# Nanobody mutations against a DUF6228 family protein

The target is a DUF6228 family protein from Comamonadaceae, possibly a single domain of it.

Target sequence: MAMEPLITIRSTASNRVLQIGEPNGSFFPVELTGYSITANTQLWSEMDAPDLAFFFANLGEHRAPWKGAITWASLEGDLGLSVTCTALGSVTFQVKLRGLPGAPEEWSVQVGIETGLGELERLAIEAKGLVNANNAI

Starting nanobody, numbered sequentially along the chain: DVQLQASGGGSVQAGGSLRLSCVASQNIGRIRAMGWYRQVPGSQRERVALIARNRIHYAGSVEGRFTISRDNAKNSIYLQMNNLKPEDSAVYYCRARSRREYWGQGTQVTVSS

Here is the predicted structure of the unmutated complex.
Amino acid sequence: MAMEPLITIRSTASNRVLQIGEPNGSFFPVELTGYSITANTQLWSEMDAPDLAFFFANLGEHRAPWKGAITWASLEGDLGLSVTCTALGSVTFQVKLRGLPGAPEEWSVQVGIETGLGELERLAIEAKGLVNANNAI
Amino acid sequence: DVQLQASGGGSVQAGGSLRLSCVASQNIGRIRAMGWYRQVPGSQRERVALIARNRIHYAGSVEGRFTISRDNAKNSIYLQMNNLKPEDSAVYYCRARSRREYWGQGTQVTVSS
Repeated sequence: MAMEPLITIRSTASNRVLQIGEPNGSFFPVELTGYSITANTQLWSEMDAPDLAFFFANLGEHRAPWKGAITWASLEGDLGLSVTCTALGSVTFQVKLRGLPGAPEEWSVQVGIETGLGELERLAIEAKGLVNANNAI
Repeated sequence: DVQLQASGGGSVQAGGSLRLSCVASQNIGRIRAMGWYRQVPGSQRERVALIARNRIHYAGSVEGRFTISRDNAKNSIYLQMNNLKPEDSAVYYCRARSRREYWGQGTQVTVSS
């Protein structure tokens, strides 16, 4: 609820938004909204935050379209990202969130978020906050 | 379809200790991560402790009081819970991740003031 957003992936086509919040202790929050969907989860700060920051850093090095998908998944599978780019520089984040994987009340949401190649450097800069020491308690 | 057996729950007074055990009842393959979760009735299940990539992590609310450990020879993980507080009362579930996700049936921990 009281999430302090750090990384915001906002659709250029709709009201869909994925927000990744600043780590606070052991966890950092992830929230997806848009099209009457609200889903959220938390990820382990120490394990997933550095890997996710590296993923966005690598993504931000792309100045031109690429072929195939650039992917990342959290250790426990609660968040998955698959990123593609058209020849014209249209970028799609395919986002999957899961809760309680393997349990009887397991849930999942999978959506696309459309954005552009020009947004990737900003996301990489925002993601540097995932590894700042001010969230180590 | 329970592949993990959790045990060791019970009732204790605040300040007491309990040791939870979780054993795989059959071969579940190469284990990539193992951990403990807990759930108060009516609430969502929350993370307590995790062993992954030979690293150990705790939720802040239990750090310094709980210790997770693993015994590969016995195919088991444990949660030593010291200095228990009433807010630690919950059903505790163990979880193992390999090629598939496995959950234990849960063991009740009740801490009275």

All structures and binding outcomes below come from computation, and none is an experimental measurement.

## 1. R97L

Given R97L in CDR3, predicted binding drops. Binder R97 hydrogen-bonds to the backbone of target L75 and lies against target E76, whereas leucine offers only a nonpolar contact with L75. Elsewhere, binder Y37, Q44 and R45 gain contacts while E101 and W103 lose some. The missing hydrogen bond and positive charge beside an acidic loop probably account for the decline, and the starting design remains the incumbent.

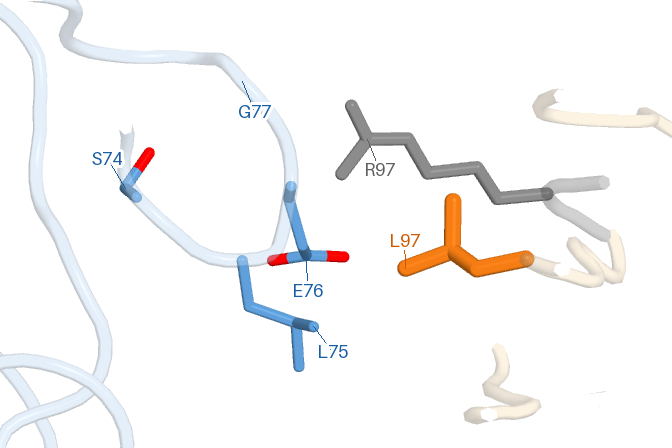
R97L beside target S74, L75, E76 and G77, with the old side chain in gray, the new one in orange and target residues in blue. Each close-up shows one of several predicted models, with close polar atoms joined by dashes; the discussion ignores those that don't recur across predictions.

## 2. R97Y

Swapping in R97Y is predicted to leave a much weaker binder. The variant cannot be placed reliably on the target, so its contacts are unknown. Tyrosine can donate a hydrogen bond, but its rigid, neutral ring is plausibly a poor substitute for a flexible cation reaching toward target L75 and E76.

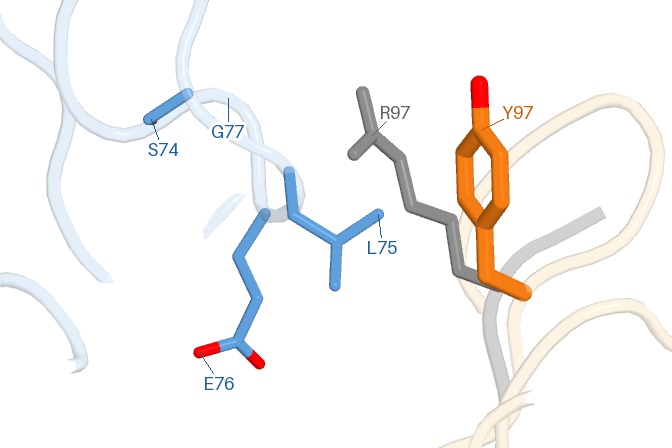
R97Y laid onto the incumbent's pose, near target S74 through G77.

## 3. R53V, R55H, R95E

With R53V and R55H in CDR2 and R95E in CDR3, the modelled hold on the target loosens sharply, and no dependable binding geometry emerges. In the incumbent, these arginines form salt bridges with target D51, E46 and E76, respectively. R95E would also set one carboxylate against another. Poorer charge complementarity is a likely cause, although no single mutation can be blamed.

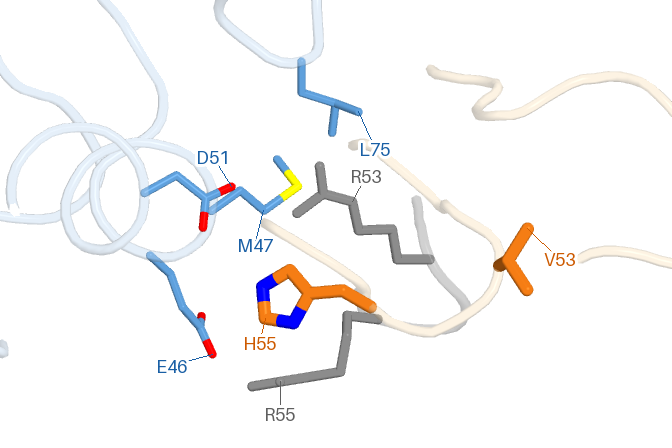
R55H and R53V superimposed on the incumbent's pose, with target E46, M47, D51 and L75.

## 4. R53V, Y58W, R97S

Predicted binding falls steeply given R53V, Y58W and R97S, and the docking is uncertain. Valine cannot keep the salt bridge to target D51, and serine is probably too short to reach the backbone of target L75. Binder Y58, in CDR2, bonds to target S26 through its own backbone, which tryptophan could in principle still do. The separate effects are unresolved.

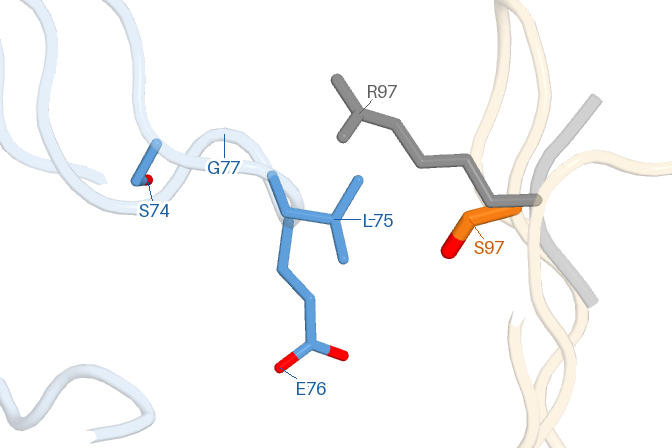
R97S laid onto the incumbent's pose, beside target S74 through G77.

## 5. L50T, R95K, R97P

Introducing L50T, R95K and R97P is expected to leave a far weaker binder, with no trustworthy placement. Binder L50, in CDR2, rests against target W44 and E76, and threonine offers less nonpolar surface there. Lysine keeps the charge of R95 but lacks its branched array of hydrogen-bond donors, while proline removes the donors at 97 and constrains CDR3. All three positions face target E76, so the damage may accumulate there.

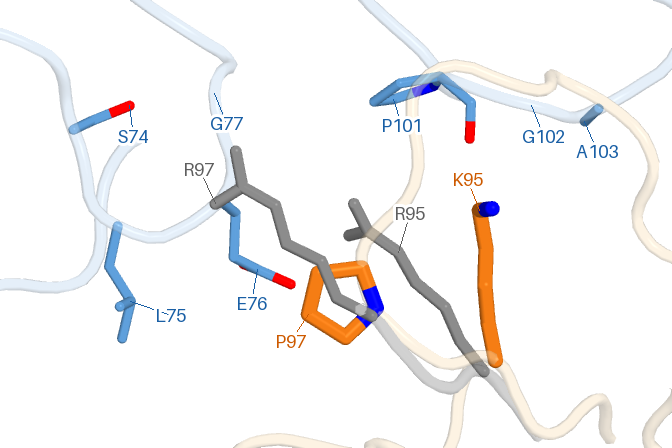
R97P and R95K overlaid on the incumbent's pose, with target S74 through G77 and P101 through A103.

## 6. L50I, R97G, E101R

With L50I, R97G and E101R, the predicted hold loosens greatly, and the model settles on no clear arrangement. Isoleucine changes the shape presented to target W44, glycine removes the side chain that bonds to target L75, and E101R reverses a CDR3 charge beside target P101. Losing R97 fits the earlier results, but the other mutations may contribute.

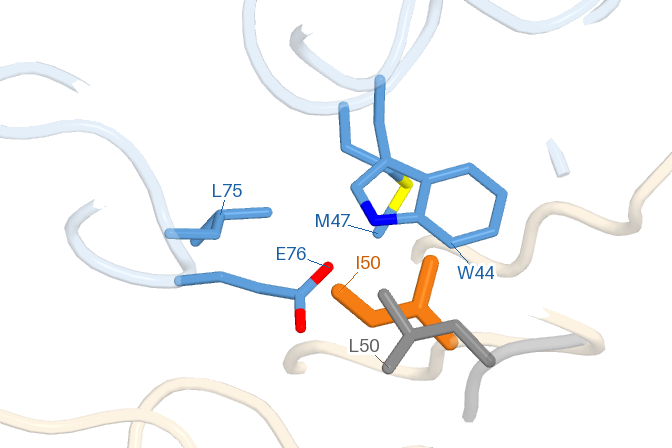
L50I with target W44, M47, L75 and E76.

## 7. R55K

Given R55K, predicted binding stays about level. The salt bridge from binder R55 to target E46 disappears, and lysine finds no consistent partner. That bridge therefore seems to add little. The starting design is still the incumbent.

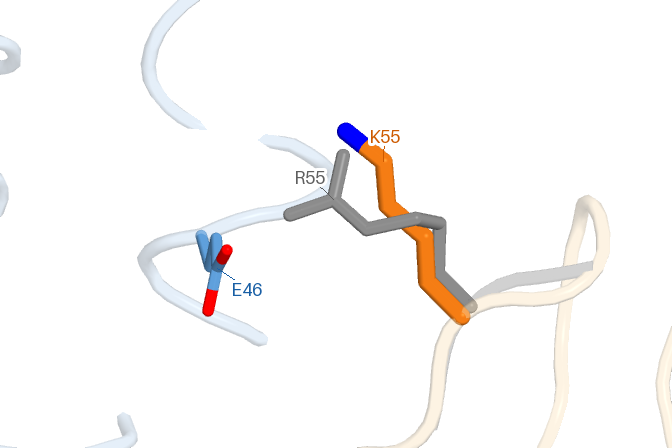
R55K and target E46.

## 8. H57A

Swapping in H57A in CDR2 is predicted to make a stronger binder. Histidine contacts target W44, E46 and M47 and hydrogen-bonds to E46, while alanine keeps only W44 and M47. Binder A33 now meets target L75, binder R55 meets target M47, and the salt bridge from binder R53 to target D51 is lost. A smaller side chain may let the neighboring residues settle against this nonpolar patch, outweighing the lost polar bonds. The H57A design becomes the incumbent.

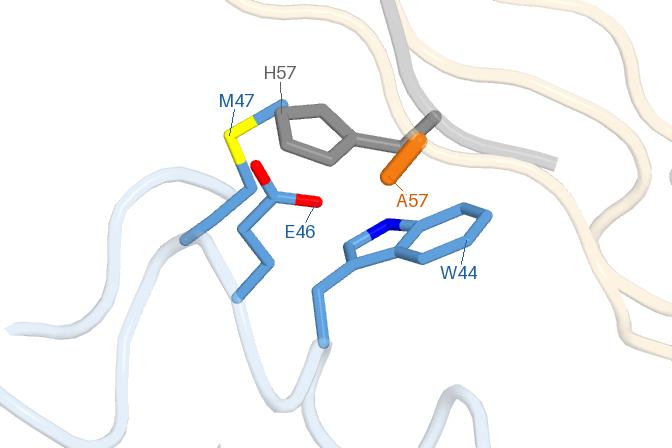
H57A with target W44, E46 and M47.

## 9. A57I, R95N, E101V

With A57I, R95N and E101V, the computed hold slackens considerably. Binder I57 adds contact with target E46, binder R55 forms a salt bridge to that residue, and binder V101 still touches target P101. However, N95 only grazes target E76, where arginine supplied a salt bridge and a hydrogen bond to the backbone. Binder A33 also loses target L75, and binder L50 loses target M47 and E76. Both the loss of R95 and renewed bulk at 57 are plausible causes.

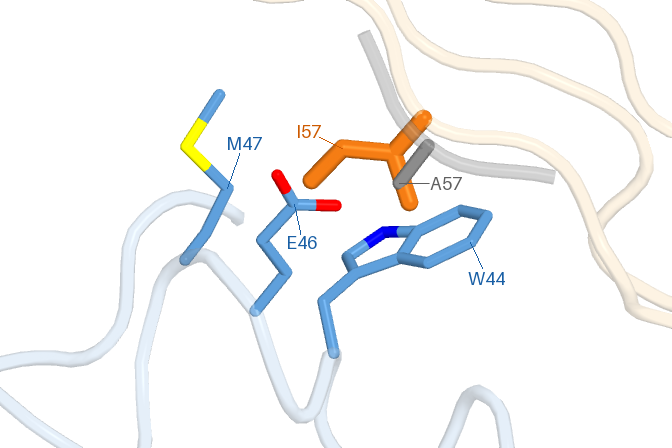
A57I with target W44, E46 and M47.

## 10. L50V, I56N, R97L

Predicted binding drops sharply given L50V, I56N and R97L. Binder V50 keeps target W44 but no longer reaches M47 or E76, and position 56 in CDR2 remains peripheral. Binder L97 touches target L75 and E76 without the hydrogen bond, though it does remove a positive charge from near target R98.

The binder shifts on the target: framework R45 loses target L100, and framework R47 loses target Q42 and W44. R97L alone is unfavorable in design 1, and the shorter side chain at 50 may compound it.

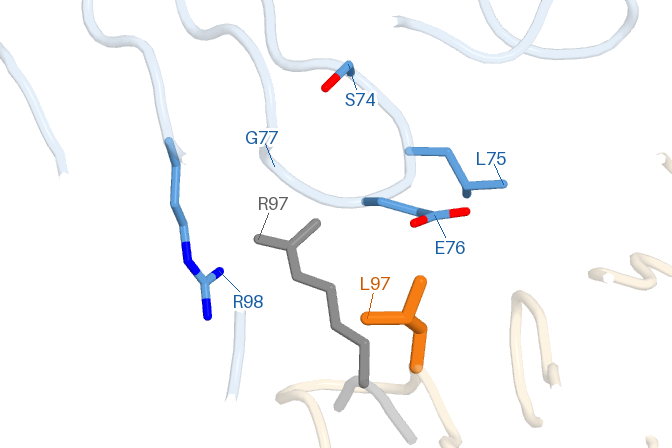
R97L near target S74 through G77 and R98.

## 11. R95M

Swapping in R95M alone is predicted to leave a much weaker binder. Methionine still lies against target E76 but loses the salt bridge, the hydrogen bond to its backbone and the contact with target P101. Binder R45 and W103 both lose target L100, and binder E101 comes close to the like-charged target E106. New contacts from binder R45 and A52 do not compensate. Since methionine retains much of arginine's length, the charged, hydrogen-bonding tip appears to be what matters.

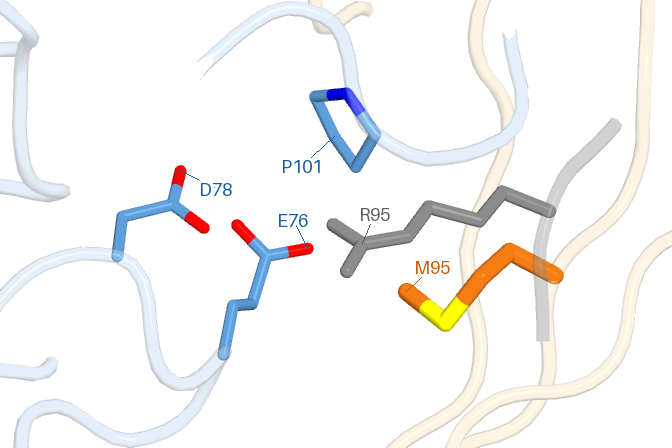
R95M with target E76, D78 and P101.

## 12. R97F

With R97F, the modelled hold loosens markedly, and the binder's position becomes uncertain. Phenylalanine removes any repulsion from target R98, but its ring cannot hydrogen-bond to the backbone of target L75. As with tyrosine, aromatic bulk seems unsuited to this polar loop edge.

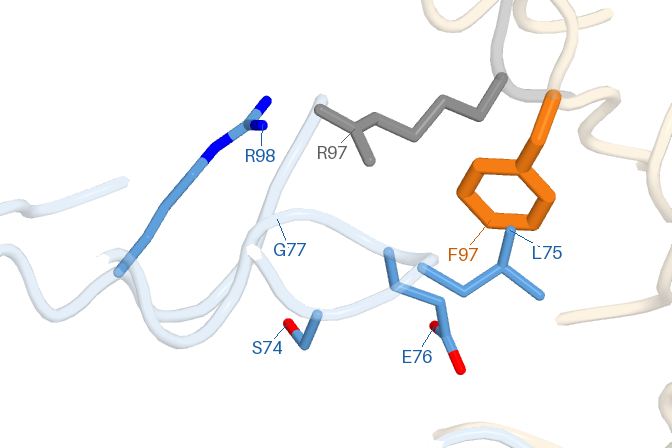
R97F laid onto the incumbent's pose, near target S74 through G77 and R98.

## 13. I56V, A57S, Y58H

Given I56V, A57S and Y58H, predicted binding is essentially level. Binder V56, like isoleucine, only brushes target E46 and M47. Binder S57 keeps target W44 and trades M47 for a hydrogen bond to E46, while binder H58 preserves the backbone bond to target S26. A small polar residue seems acceptable at 57, at least in this combination. The H57A design remains the incumbent.

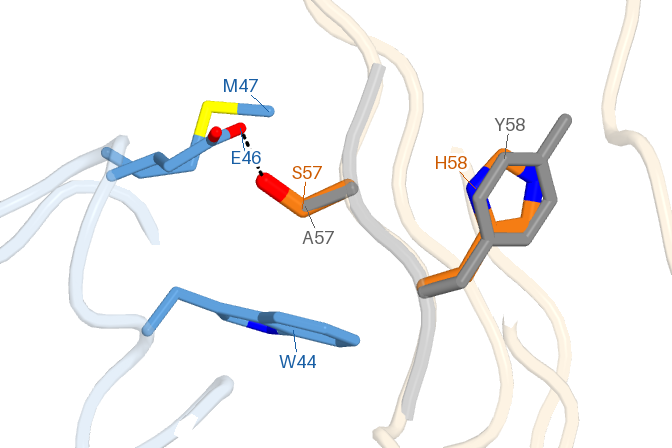
A57S and Y58H with target W44, E46 and M47.

## 14. Y58I

Swapping in Y58I is expected to leave a roughly equal binder. The hydrogen bond to target S26 persists because it comes from the binder's main chain. Together with design 13, this suggests that the tyrosine ring contributes little. The incumbent is unchanged.

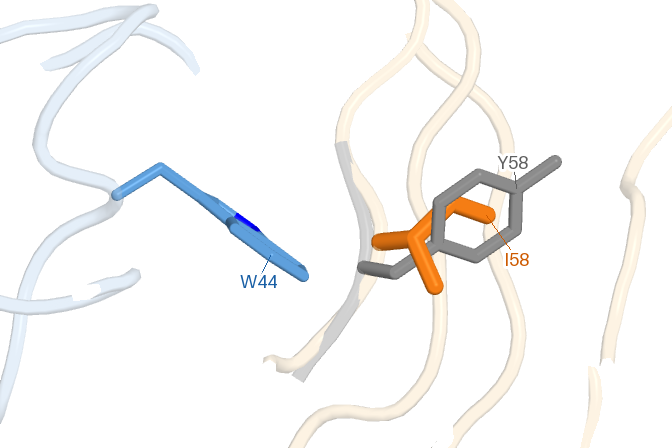
Y58I and target W44.

## 15. R53G, I56T, R99D

With R53G and I56T in CDR2 and R99D in CDR3, the predicted hold tightens. Binder positions 53 and 99 have no persistent target partner before or after, and T56 skims target E46 and M47 as isoleucine does. These contacts do not explain the gain. Altered loop flexibility or reduced positive charge could contribute, but no mutation is tested alone. This design becomes the incumbent.

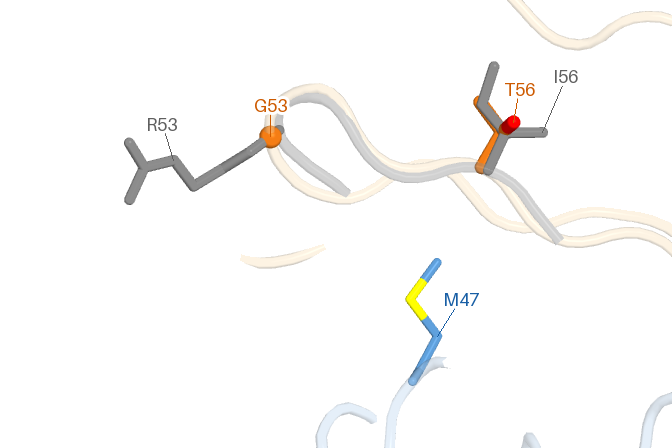
I56T and R53G with target M47.

## Final design

Design 15 is the best overall and carries R53G, I56T, H57A and R99D. Its interface is modelled with confidence, and its predicted binding is far stronger than that of the starting nanobody.

Final sequence: DVQLQASGGGSVQAGGSLRLSCVASQNIGRIRAMGWYRQVPGSQRERVALIAGNRTAYAGSVEGRFTISRDNAKNSIYLQMNNLKPEDSAVYYCRARSDREYWGQGTQVTVSS

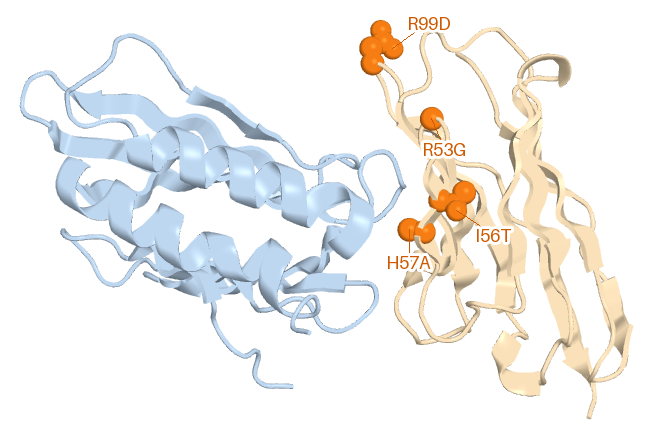
The final complex, with the target in pale blue, the binder in pale orange and side chains that differ from the start as orange spheres.

## What the target favors

The predictions favor a binder that surrounds target E76 with positive charge and hydrogen-bond donors. Binder R95 forms a salt bridge with it, and binder R97 lies against it while bonding to the backbone of target S74 and L75. Every design that replaces either arginine is predicted to bind more weakly, and single mutations argue directly against methionine at 95 and leucine or aromatic rings at 97.

At target W44 and M47, the predictions favor compact nonpolar contact, with alanine at binder position 57 and possibly serine as an alternative. Leucine at 50 is the safer choice, although its replacements appear only alongside the loss of R97.

The binder's framework supplies much of the remaining interface, and these residues are never varied. Y37 bonds to target E76, R47 bridges target E76 and D78 while lying against F27 and W44, and R45 and W103 cover the target loop from L100 to A103.

Binder positions 55, 56 and 58 tolerate the similar or main-chain-preserving replacements in designs 7, 13 and 14, and the arginines at 53 and 99 are dispensable in the final combination. The predictions favor exploring these peripheral positions while keeping 57 small and leaving R95 and R97 intact.